# Antibody variants against a KTSC domain-containing protein

We begin with an antibody Fv that had no dependable modelled position on its target, a KTSC domain-containing protein from Bacillales. All the structures and binding effects here came from computation, not measurement.

The target sequence: MTNHISGGNTVKSNRIKTVQVYKRDKWNMLNVEINGKTLILREISEEWGEECHTFLSRPAMMHWAEERFSPERFKGTEEERRQILENFRNI

The starting design: VH: EVQLVQSGAEVKKPGSSVKVSCKASGYTFTYYTIHWVRQAPGQGLEWIGEINIYVDVQKYNQKFKDRATLTVDKSTSTAYMELSSLRSEDTAVYYCARKISGDRSAALEVWGQGTLVTVSS VL: DIQMTQSPSSVSASVGDRVTITCKASQSISGDLAWYQQKPGKSPKLLIYKRNNLASGVPSRFSDSGSGTDFTLTISSLQPEDFATYFCQQRKGGVITFGGGTKVEIK

Residues are numbered sequentially along each chain, not by an antibody scheme. Each design was made from the running best, initially the starting design, and compared with it.

1. The first mutation was G to A at light-chain position 94, in CDR-L3, where the glycine had no assignable contacts. Given this mutation, predicted binding dropped. The antibody still found no settled position, so no contact explained the cost of the added methyl group, and the glycine was kept.

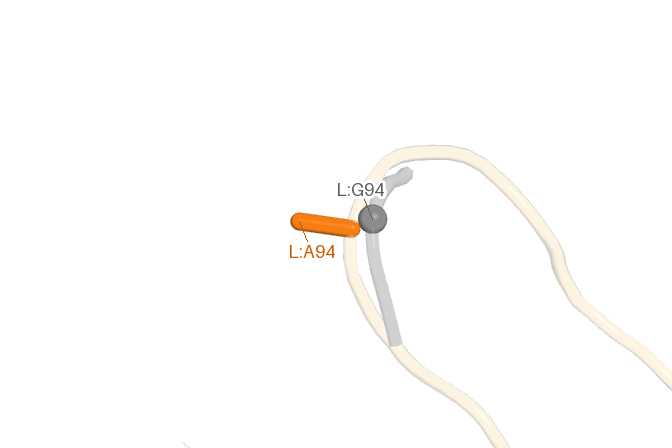
Light-chain G to A at position 94, with the old antibody laid onto the new pose, the old side chain gray and the new one orange; target residues, blue in close-ups, are here too distant to draw. The close-ups each come from a single predicted structure, whose polar contacts are dashed; the text counts only contacts that most of the models share.

2. Next came K to Y at heavy-chain position 99, in CDR-H3, exchanging a flexible cation of unknown contacts for an aromatic ring. After this mutation, the antibody was predicted to bind more loosely. Its placement remained uncertain and offered no explanation, and the lysine stayed.

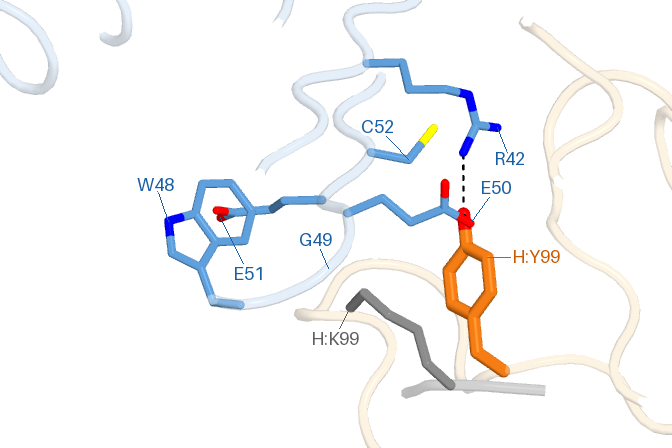
Heavy-chain K to Y at position 99, with target R42, W48, G49, E50, E51 and C52.

3. This design paired K to D at heavy-chain position 99 with R to E at light-chain position 91, in CDR-L3. Neither old residue had a reliable partner. Together, the charge reversals probably impaired binding in the model, and both were dropped. Without a trustworthy pose, we could not say why or apportion the loss.

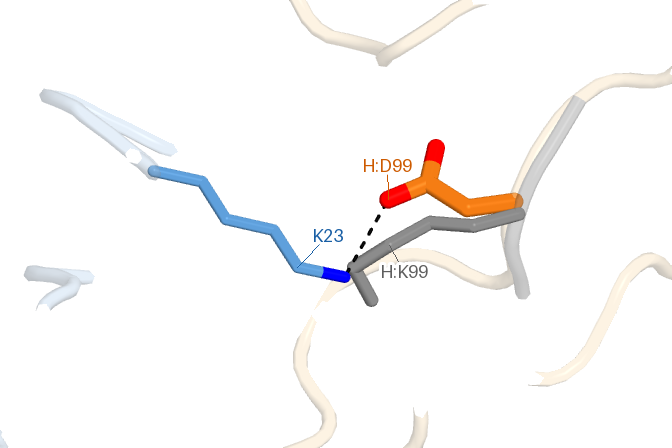
Heavy-chain K to D at position 99, with target K23 and the old antibody laid onto the new pose.

4. The mutation D to G at heavy-chain position 103 removed an acidic CDR-H3 side chain whose contacts were likewise unresolved. Predicted binding stayed about level. The complex was still poorly defined, and the starting design remained the running best.

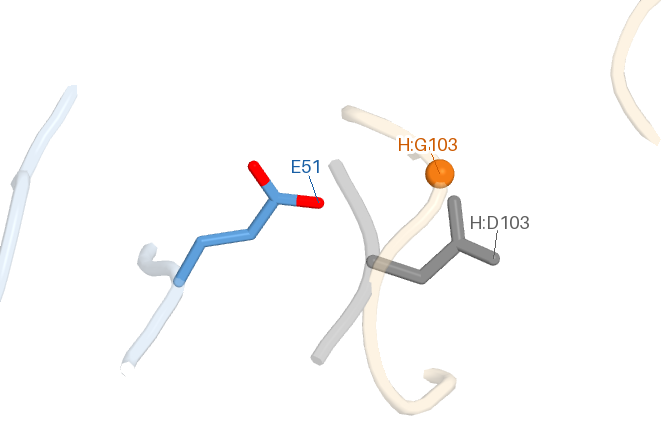
Heavy-chain D to G at position 103, with target E51.

5. In CDR-H2 came N to I at heavy-chain position 52, where the asparagine could not be placed against the target with any certainty. Afterward, the antibody was predicted to bind tighter. A defined pose emerged, with the isoleucine resting against target W27, I44, G49 and E50. A branched hydrocarbon plausibly suited the tryptophan and isoleucine there better than a polar amide did. This design became the running best.

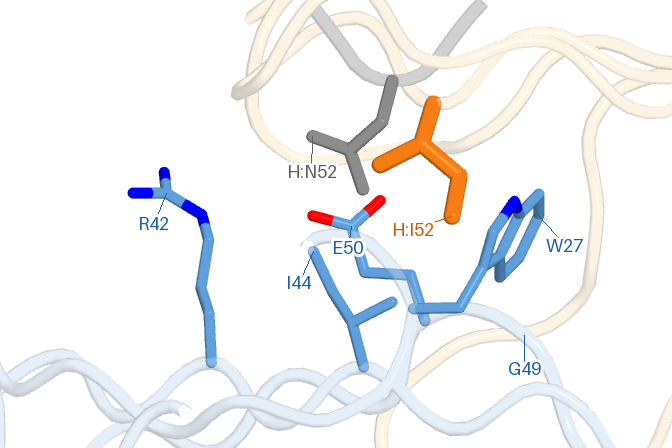
Heavy-chain N to I at position 52, with target W27, R42, I44, G49 and E50.

6. The next mutation was G to N at light-chain position 93, in CDR-L3, where the glycine backbone hydrogen-bonded to target E47. It made no real difference to computed binding. The asparagine only grazed target E46, while the backbone of heavy-chain T33 gained a hydrogen bond to target E50. Loss and gain may have balanced, and the mutation was not kept.

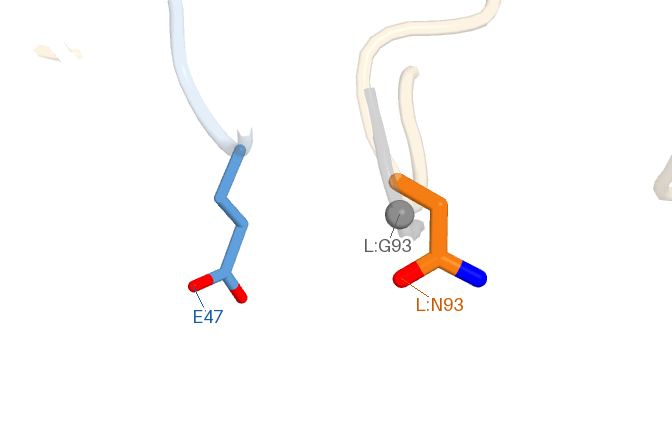
Light-chain G to N at position 93, with target E47.

7. Two heavy-chain mutations came together: T to D at position 30, in CDR-H1, and Y to W at position 54, in CDR-H2. The threonine had brushed target R42 and E50, while the tyrosine lay against target N31 and R42 and hydrogen-bonded to N31. Given the pair, predicted binding fell. The antibody also lost its defined pose. The larger ring may have fitted poorly, or the aspartate may have repelled target E50, but neither was tested alone. Both were discarded.

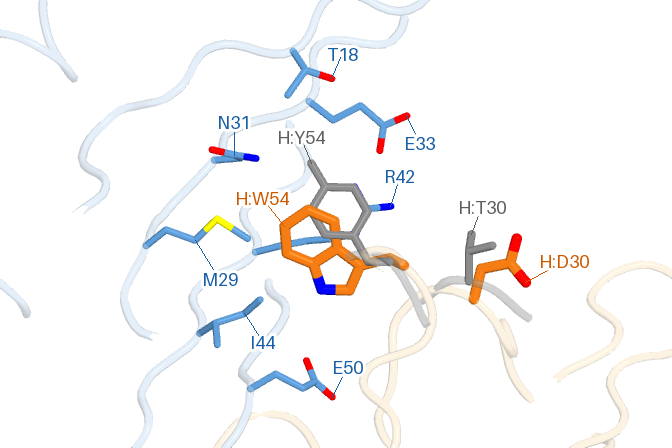
Heavy-chain Y to W at position 54 and T to D at position 30, with target residues including N31, E33, R42 and E50.

8. Then came Q to E at heavy-chain position 58, a CDR-H2 residue in glancing contact with target W27. After this mutation, the antibody was expected to bind much as before. The glutamate touched W27 just as lightly. Heavy-chain I52 lost its contact with that tryptophan, and heavy-chain Y54 its hydrogen bond to target N31, suggesting that neither was essential. The running best stood.

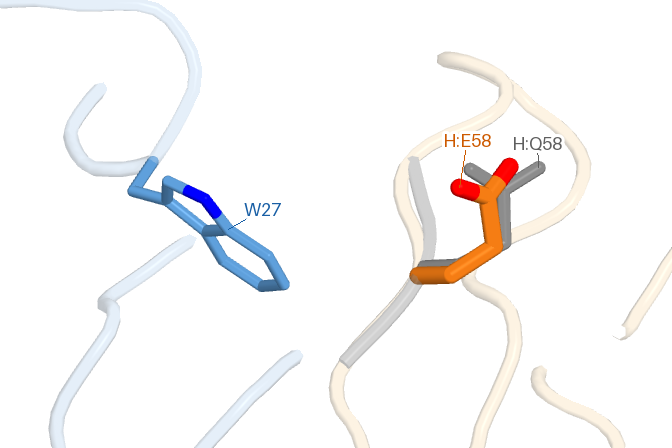
Heavy-chain Q to E at position 58, with target W27.

9. The mutation I to K at heavy-chain position 52 replaced the side chain seated against target W27, I44, G49 and E50. It was predicted to impair binding. The lysine kept only I44 and G49. The backbone of heavy-chain G102 traded a hydrogen bond with the backbone of target C52 for one to target E51, and heavy-chain Y54 lost its bond to target N31. A charge was probably costly on this partly nonpolar patch, and the isoleucine stayed.

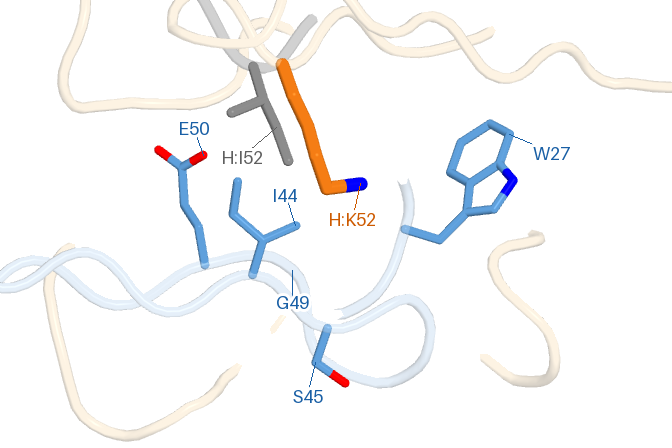
Heavy-chain I to K at position 52, with target W27, I44, S45, G49 and E50.

10. From the same isoleucine contacts came I to H at heavy-chain position 52. Modelled binding dropped. Histidine also reached only target I44 and G49, and the bonds to target N31 and C52 were again lost, although heavy-chain K99 gained contact with target G49. Isoleucine, which was retained, had now outranked asparagine, lysine and histidine, suggesting a preference for a nonpolar side chain.

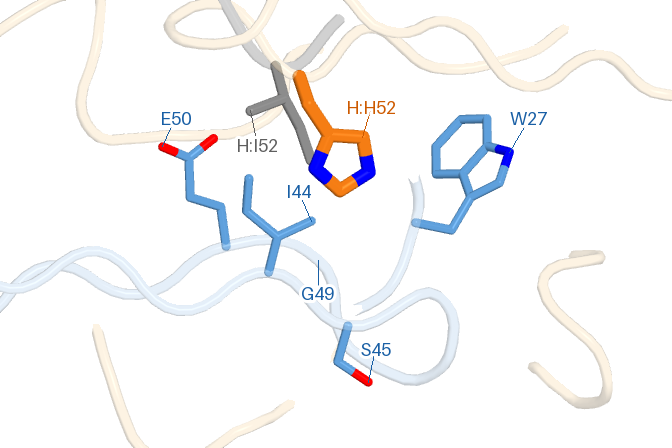
Heavy-chain I to H at position 52, with target W27, I44, S45, G49 and E50.

11. In CDR-L1 came S to D at light-chain position 30, where the serine had no consistent contact with the target. Afterward, the modelled antibody likely bound as before. The aspartate sat near the similarly charged target E47, while heavy-chain Y54 gained contact with target E33. Any repulsion may have been softened by water at the interface edge. The mutation was left behind.

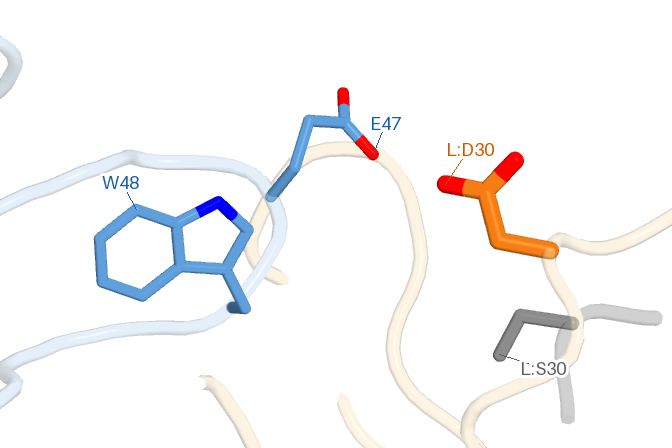
Light-chain S to D at position 30, with target E47 and W48.

12. Next was V to Y at heavy-chain position 55, in CDR-H2, where the valine leaned on target M29 and I44. This mutation was predicted to improve binding. The tyrosine kept both contacts, extended to target N31 and R42, and hydrogen-bonded to N31 and the R42 backbone. Its broad ring and hydroxyl apparently outweighed the loss of the heavy-chain Y54 bond to target N31 and the heavy-chain I52 contact with target W27. This design became the running best.

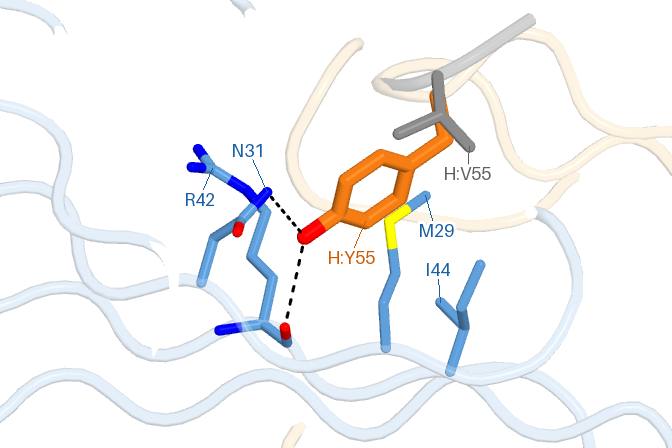
Heavy-chain V to Y at position 55, with target M29, N31, R42 and I44.

13. This design combined V to M at heavy-chain position 57, in CDR-H2, with R to E at heavy-chain position 104, in CDR-H3. The valine had rested on target W27. The arginine had lain against target W48 and E51, forming a salt bridge with E51 but sitting near the positive target R68. Given both mutations, predicted binding rose sharply. The methionine spanned target K26 and W27. The glutamate kept target W48, hydrogen-bonded through its backbone to target E51, and formed salt bridges with target R68 and R73, despite the nearby target E43. Elsewhere, heavy-chain E50 and I52 gained contact with target W27, and heavy-chain Y54 bonded to target E33, while some contacts with target N31 and R42 were lost. Better charge matching and the methionine's longer reach could each have helped, but no design separated them. Both entered the running best.

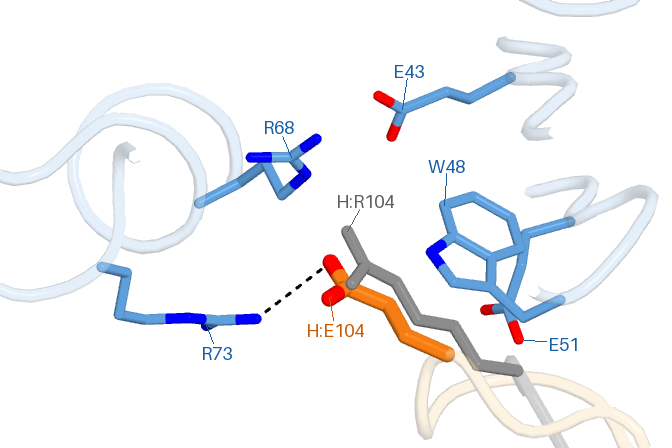
Heavy-chain R to E at position 104, with target E43, W48, E51, R68 and R73.

14. The mutation G to Y at light-chain position 93 replaced a glycine that by now only skimmed target E46. After it, the antibody was expected to bind as before. Even the large ring merely brushed E46, suggesting, as asparagine had, that a side chain here found little to engage. The glycine stayed.

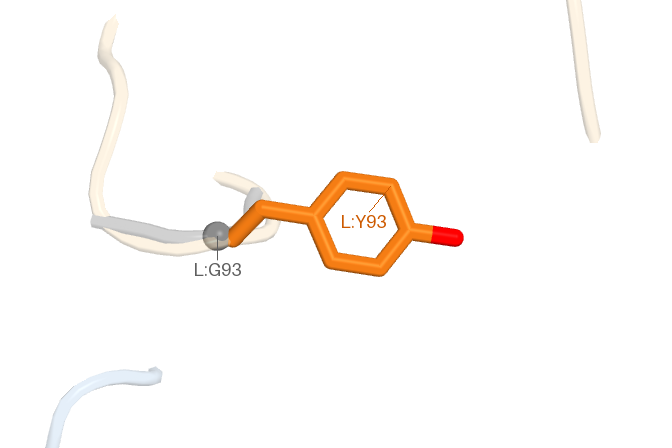
Light-chain G to Y at position 93, with no target residue near enough to draw.

15. In CDR-H3 came K to H at heavy-chain position 99. The lysine now lay against target G49, hydrogen-bonded to the backbone of target E50 and formed a salt bridge with target E51. The mutation probably made little difference to modelled binding. Histidine bonded instead to the backbone of target W48, and heavy-chain A106 settled against that residue. These gains may have offset the losses, which included the heavy-chain E50 contact with target W27 and the heavy-chain G102 bond to target E51. The lysine was kept.

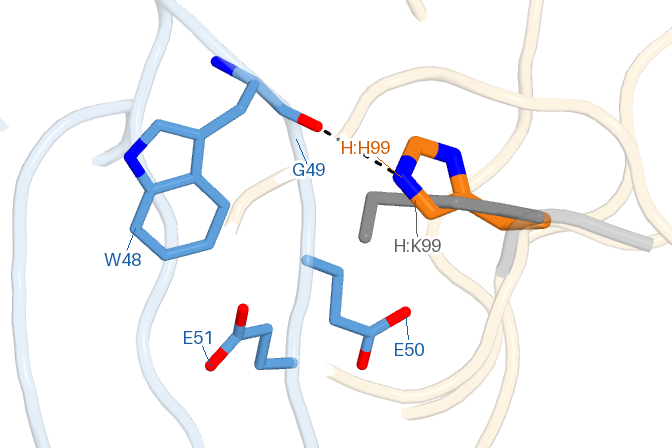
Heavy-chain K to H at position 99, with target W48, G49, E50 and E51.

The best overall was design 13, carrying heavy-chain I52, Y55, M57 and E104. It had a confidently modelled interface and was predicted to bind far better than the start.

Its sequence: VH: EVQLVQSGAEVKKPGSSVKVSCKASGYTFTYYTIHWVRQAPGQGLEWIGEIIIYYDMQKYNQKFKDRATLTVDKSTSTAYMELSSLRSEDTAVYYCARKISGDESAALEVWGQGTLVTVSS VL: DIQMTQSPSSVSASVGDRVTITCKASQSISGDLAWYQQKPGKSPKLLIYKRNNLASGVPSRFSDSGSGTDFTLTISSLQPEDFATYFCQQRKGGVITFGGGTKVEIK

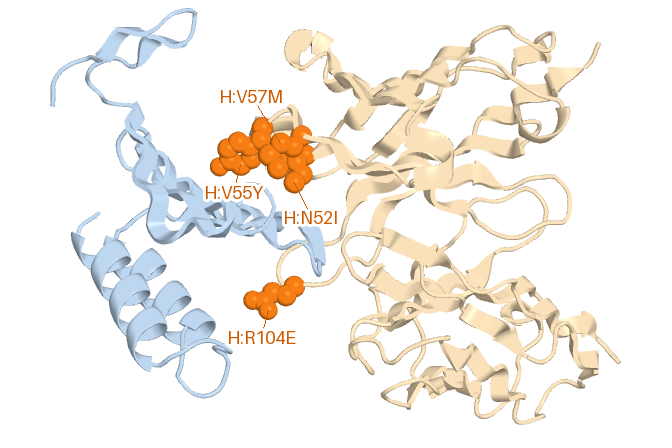
The whole final complex, with the target pale blue, the antibody pale orange and side chains that differ from the start as orange spheres.

So what did this target want? In heavy-chain CDR-H2, the predictions favored a nonpolar side chain at 52 against target W27 and I44, and a hydrogen-bonding aromatic at 55 across target M29, N31, R42 and I44. As a pair, they favored a long nonpolar residue at heavy-chain 57 beside target K26 and W27, and an acid at heavy-chain 104 facing target R68 and R73.

Heavy-chain T33, K59 and K99 and light-chain R91 and G94 held the acidic target stretch from E46 to E51, with histidine tolerated at heavy-chain 99. The mutations tried at heavy-chain 58 and 103 and light-chain 30 and 93 offered little. The predictions disfavored polar or charged residues at heavy-chain 52, and heavy-chain D30 combined with W54. In the poorly placed starting design, they also disfavored light-chain A94, heavy-chain Y99, and turning both heavy-chain 99 and light-chain 91 acidic.